Mutating a nanobody against a DUF3024 protein

The target is a DUF3024 domain-containing protein from Desulfuromonadia, or possibly one domain of it. The site is formed mostly by loops, with contributions from strands and helices.

Target sequence: MALPELVKRSVETKLQRYCEQKVPSDVPLRILYTLRGNSVTIIESRPHYCENDRWVEVPVAQFRFSPEQRLWSLYWADRNLRWHPYEGLDPDPKIETLLQEIDRDPTCIFWG

Starting nanobody sequence: EVQLVESGGGLVQAGGSLRLSCVASGINYKSYVMAWYRQPPGNERDWVATILRDFTYYADSVKGRFTVSRDNAKNTLYLQMNSLEPEDTATYYCWDFKYNIWGQGTLVTVSS

Numbering runs sequentially along each chain, not by an antibody scheme. All structures and binding outcomes here come from computation, and none is measured. Each step mutates the nanobody and is compared with the current lead, initially the starting design.

Step 1. Tryptophan in place of Tyr32, with histidine in place of Tyr57, is predicted to impair binding. In the lead, Tyr32 in CDR1 hydrogen-bonds to target Glu44 and rests against target Trp111. Tyr57 in CDR2 lies against target Pro28 and Pro47, hydrogen-bonding to the latter's backbone. The mutant cannot be placed reliably, so its contacts are unknown.

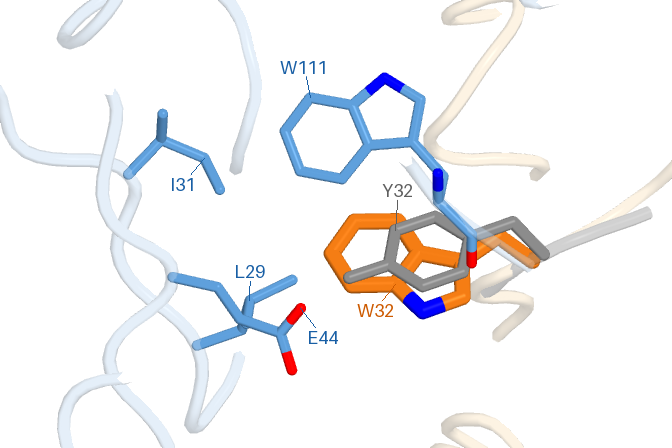
Tryptophan in place of Tyr32 near target Glu44 and Trp111, with the old side chain gray, the new orange and target residues blue. Only one of the repeated predictions is pictured each time, with dashes for its possible hydrogen bonds; a bond that most other predictions lack is treated as absent in the text.

Step 2. Arginine in place of Tyr32, alone, scores far below the lead. A positive charge might seem to suit target Glu44, yet no dependable pose emerges. The likely inference is that this spot needs tyrosine's combination of a flat ring and a hydroxyl.

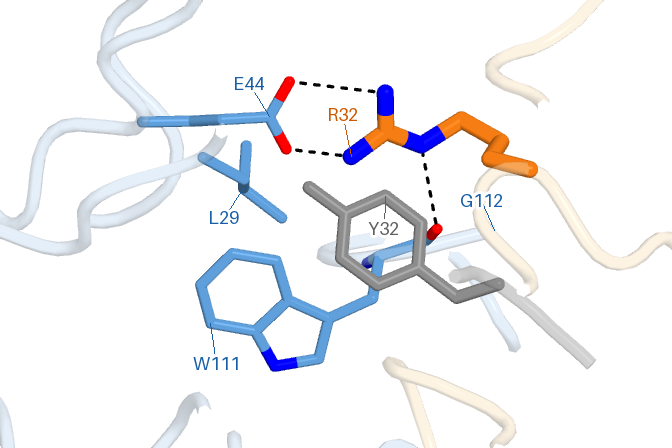
Arginine in place of Tyr32, with target Leu29, Glu44 and Trp111.

Step 3. Methionine in place of Thr50 and isoleucine in place of Leu52, both in CDR2, are predicted to improve binding. Threonine touches only target Pro28, whereas methionine also reaches target Val27 and Leu29, plausibly covering more of this hydrophobic loop. Position 52 keeps its contact with target Arg46. The pair is carried forward, with the credit undivided.

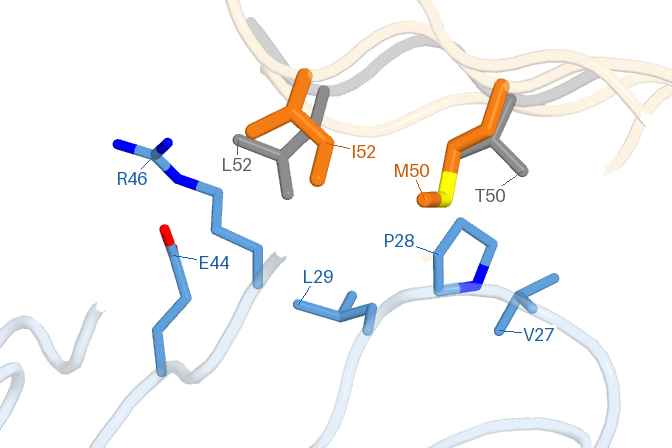
Methionine in place of Thr50 and isoleucine in place of Leu52, with target Val27, Pro28, Leu29 and Arg46.

Step 4. Asparagine in place of Tyr32, alanine in place of Arg53 and glycine in place of Tyr57 are predicted to be very damaging. Both aromatic rings go, as does the salt bridge from Arg53 in CDR2 to target Glu44. The mutant's placement is too uncertain to say which loss matters most.

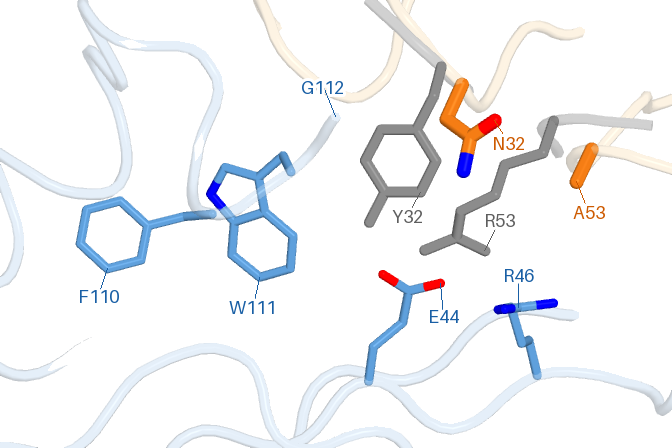
Asparagine in place of Tyr32 and alanine in place of Arg53, with target Glu44, Arg46 and Trp111.

Step 5. With tyrosine in place of Arg53 and serine in place of Tyr57, predicted binding falls sharply. Again there is no trustworthy pose. Removing Arg53 should relieve its like-charge proximity to target Arg46, but it sacrifices the salt bridge, and serine is probably too short to span the target's prolines.

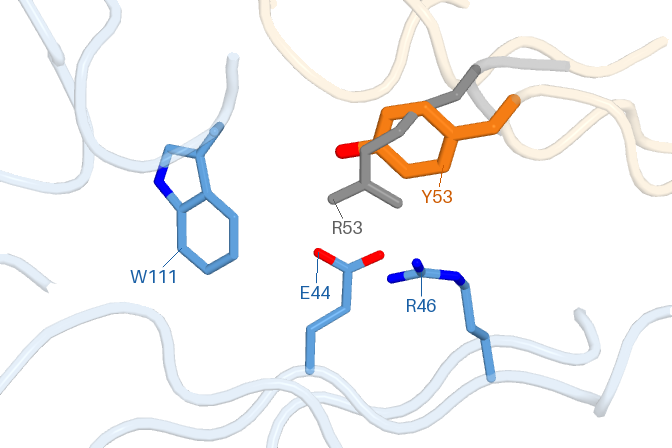
Tyrosine in place of Arg53, with target Glu44, Arg46 and Trp111.

Step 6. Aspartate in place of Lys30, lysine in place of Met50 and arginine in place of Tyr57 score far below the lead. Lys30 in CDR1 had touched target Cys108, while the other two covered largely nonpolar surface. Charges there may be costly to bury, though the model offers no reliable pose to check.

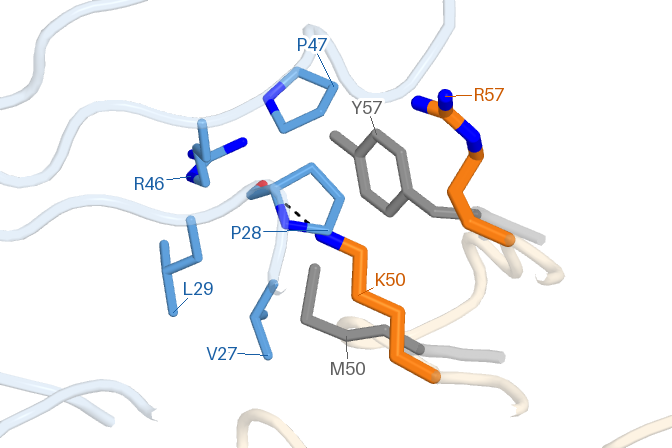
Lysine in place of Met50 and arginine in place of Tyr57, with target Pro28, Leu29 and Pro47.

Step 7. Arginine in place of Lys30, plus glutamine in place of Asn100, is predicted to be advantageous. Arg30 keeps the contact with target Cys108 and adds a hydrogen bond to the backbone of target Gly112. In CDR3, Gln100 hydrogen-bonds to the backbone of target Lys22, where asparagine made no lasting contact. Extra reach may help at either position, and both join the lead.

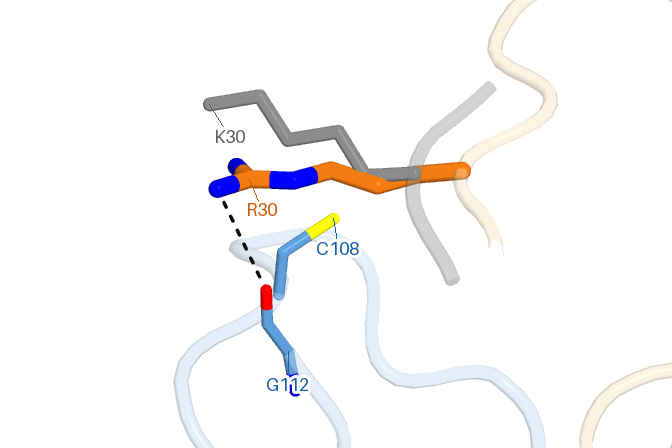
Arginine in place of Lys30, with target Cys108 and Gly112.

Step 8. Aspartate in place of Phe97 is predicted to impair binding. This CDR3 ring nestles among target Lys22, Val23, Leu29, Ile31 and Trp111. Aspartate trades that packing for a salt bridge to target Lys22, while neighboring binder Lys98 loses its own to target Asp105. The new charge pair apparently cannot make up for the losses.

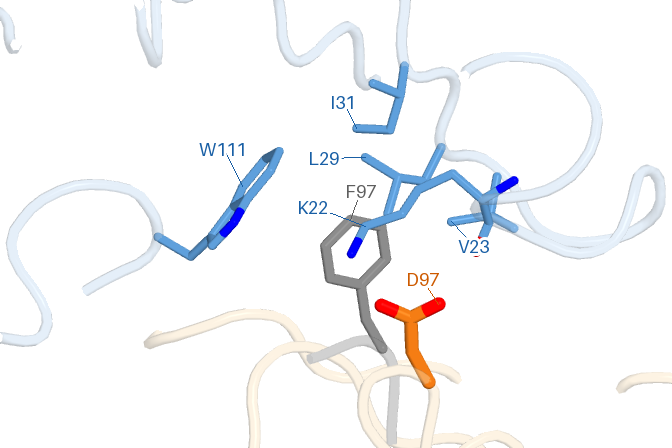
Aspartate in place of Phe97, with target Lys22, Val23, Ile31 and Trp111.

Step 9. Leucine in place of Phe55 scores above the lead and is kept. In CDR2, phenylalanine touches target Arg46 and Tyr49, while leucine here retains only the latter. The smaller side chain may fit more easily, but the contacts do not explain the gain.

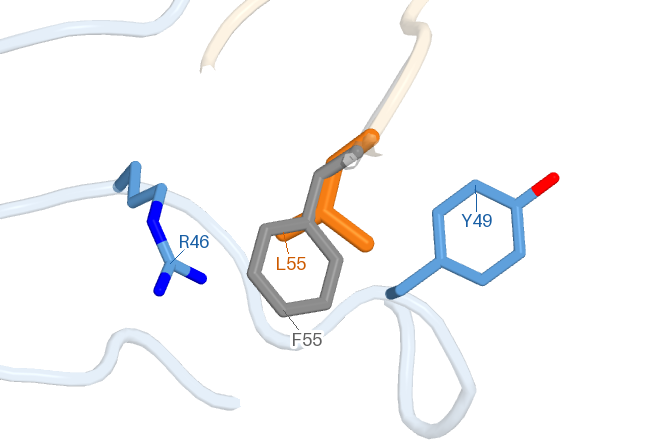
Leucine in place of Phe55, with target Arg46 and Tyr49.

Step 10. Arginine in place of Leu55, tyrosine in place of Thr56 and arginine in place of Lys98 are predicted to impair binding severely. Arg55 still meets target Tyr49 but brings positive charge near target Arg46, a plausible source of repulsion. Tyr56 finds no stable partner, and Arg98 only grazes target Asp105, without lysine's salt bridge. Binder Tyr57 also slips off target Pro28.

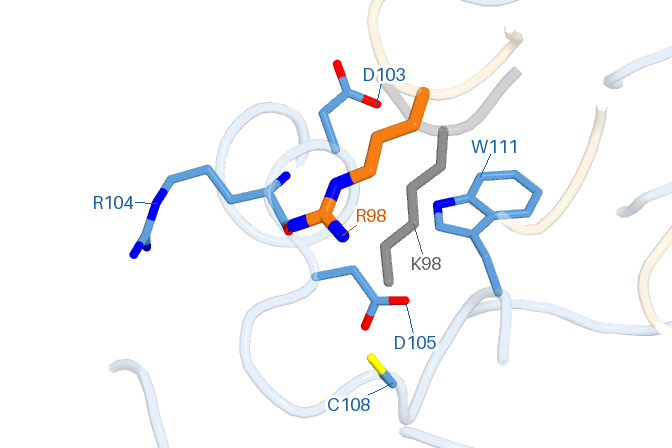
Arginine in place of Lys98, with target Asp103, Arg104 and Asp105.

Step 11. Leucine in place of Ala35, leucine in place of Ile52 and arginine in place of Lys98 are predicted to improve binding. At the end of CDR1, alanine merely brushes target Val27, whereas Leu35 settles against both it and target Pro24. Leu52 exchanges target Arg46 for Leu29 while still touching Glu44. This time Arg98 preserves the salt bridge to target Asp105. All three are carried forward.

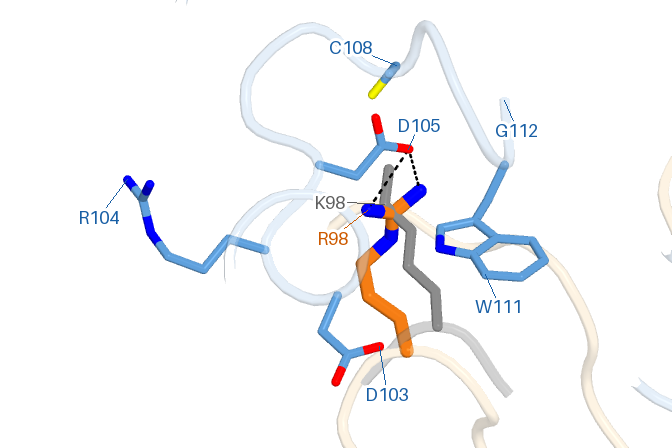
Arginine in place of Lys98, with target Asp105, Cys108 and Trp111.

Step 12. Isoleucine in place of Leu52 and lysine in place of Arg98 leave predicted binding about unchanged, and the lead stands. Ile52 shifts from target Leu29 back to Arg46, and Lys98 still pairs with target Asp105. Since this undoes all of step 11 except Leu35, that gain probably comes from leucine filling space that alanine left empty.

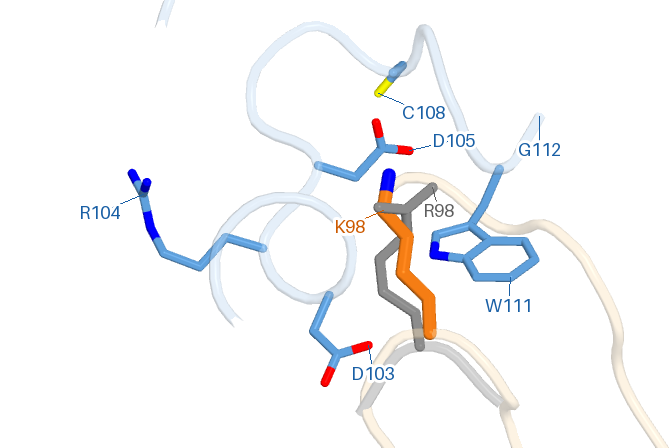
Lysine in place of Arg98, with target Asp105, Cys108 and Trp111.

Step 13. Proline in place of Arg30, aspartate in place of Tyr32 and alanine in place of Met50 score far below the lead. No credible pose results. Proline may constrain CDR1, aspartate could repel target Glu44, and alanine offers little to target Pro28 and Leu29, but these effects cannot be separated.

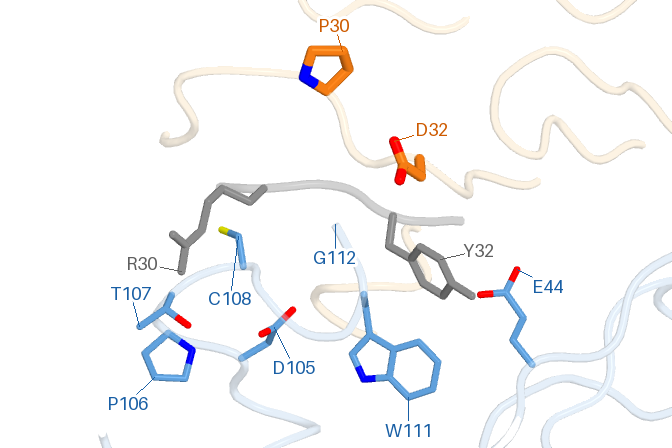
Aspartate in place of Tyr32 and proline in place of Arg30, with target Glu44, Cys108 and Trp111.

Step 14. Lysine in place of Tyr32, with glutamine in place of Leu52, is predicted to be highly damaging. Lys32 touches target Gly112, abandoning tyrosine's contacts with target Glu44 and Trp111. Gln52 hydrogen-bonds to that glutamate but gives up target Leu29, as does binder Val33. The new polar contact seems a poor substitute for the lost packing.

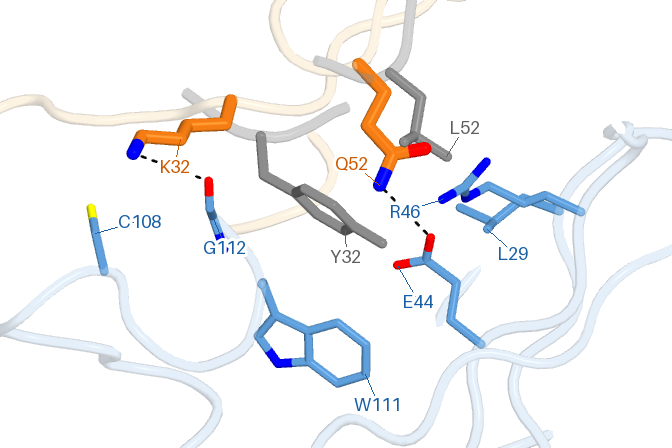
Lysine in place of Tyr32 and glutamine in place of Leu52, with target Leu29, Glu44, Trp111 and Gly112.

Step 15. Lysine in place of Arg98, on its own, is predicted to be tolerated, scoring level with the lead. The salt bridge to target Asp105 survives, suggesting that either long, positive side chain serves. The lead keeps arginine.

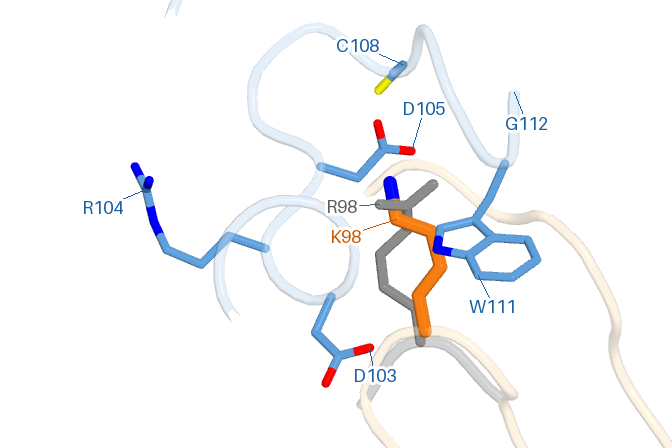
Lysine in place of Arg98, with target Asp103, Arg104 and Asp105.

Step 16. Methionine in place of Trp95 and asparagine in place of Arg98 bring a large drop in predicted binding. Tryptophan in CDR3 covers target Val23 and Pro24, while methionine only skims the proline. The short, neutral Asn98 loses target Asp105. Binder Leu35 and Tyr37 also part from target Pro24, suggesting a wider loosening.

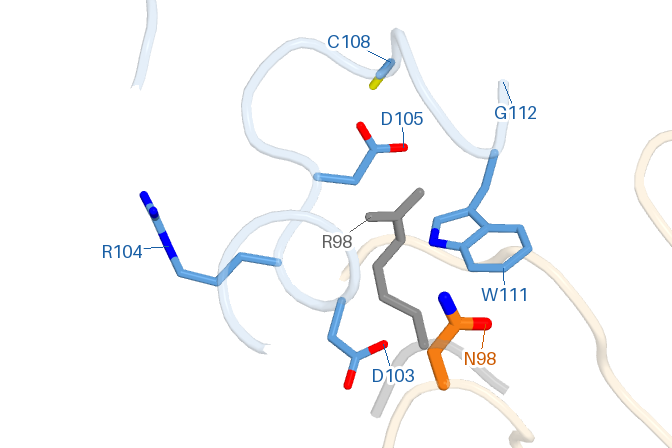
Asparagine in place of Arg98, with target Asp105, Cys108 and Trp111.

Step 17. Phenylalanine in place of Leu35 and tyrosine in place of Phe97 score below the lead. Phe35 keeps target Val27 but loses Pro24, and Tyr97 keeps target Lys22, Val23 and Ile31 but loses Trp111. The binder's framework Tyr37 also stops packing against the target's Pro24 loop. The extra bulk may crowd an already snug fit.

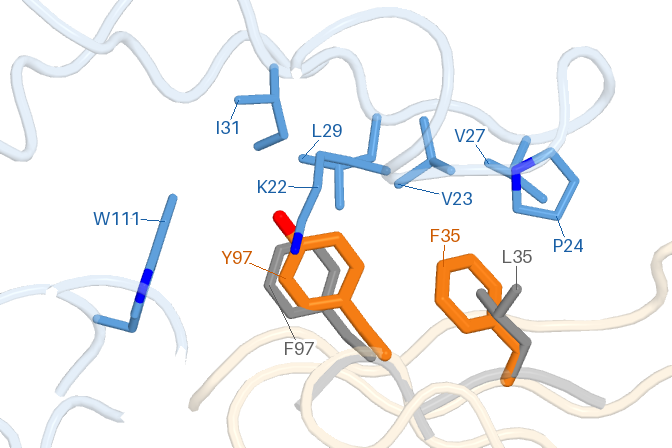
Tyrosine in place of Phe97 and phenylalanine in place of Leu35, with target Pro24, Val27, Ile31 and Trp111.

Step 18. Aspartate in place of Tyr99 makes no appreciable difference to predicted binding. Neither residue at this CDR3 position holds a lasting contact with the target, which probably explains the indifference. The mutation is not kept.

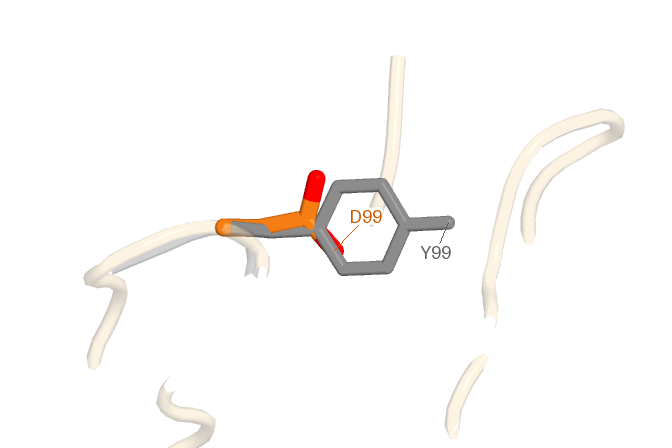
Aspartate in place of Tyr99, with no target residue close enough to be drawn.

The best design overall is the lead from step 11, which scores far above the start and has a confidently predicted interface. Its changes are Arg30, Leu35, Met50, Leu55, Arg98 and Gln100.

Final nanobody sequence: EVQLVESGGGLVQAGGSLRLSCVASGINYRSYVMLWYRQPPGNERDWVAMILRDLTYYADSVKGRFTVSRDNAKNTLYLQMNSLEPEDTATYYCWDFRYQIWGQGTLVTVSS

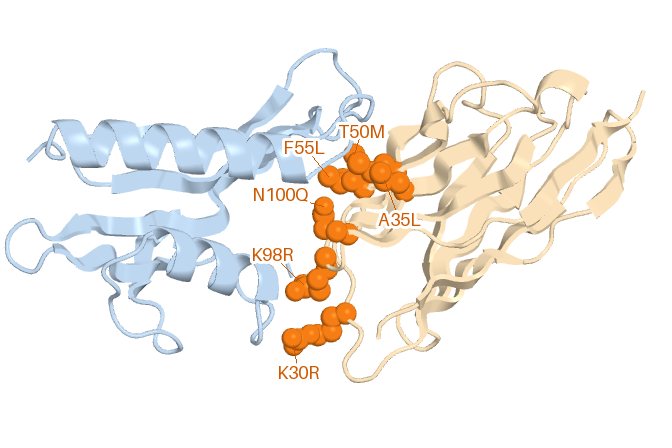
The final complex, with the target pale blue, the binder pale orange and side chains that differ from the start as orange spheres.

The predictions favor broad nonpolar coverage of the target from Val23 to Ile31. The binder supplies it through Val33, Leu35, Met50, Trp95, Phe97 and leucine or isoleucine at 52. Framework Tyr37 and Trp47, never mutated, add packing and hydrogen bonds to target Asp26.

Around this patch, the predictions favor binder Tyr32 against target Glu44 and Trp111, and leucine at 55 beside target Tyr49. Binder Tyr57 over the target's prolines and Arg53 paired with target Glu44 look worth keeping, though neither is tested alone. Position 98 suits lysine or arginine facing target Asp105, and Arg30 and Gln100 are favored as a pair.

The predictions argue against replacing binder Tyr32 or putting a negative charge at 97. Less certainly, because the mutations come in groups, they disfavor positive charge at 50, 55 or 57, shrinking Trp95, and enlarging Leu35 and Phe97 together.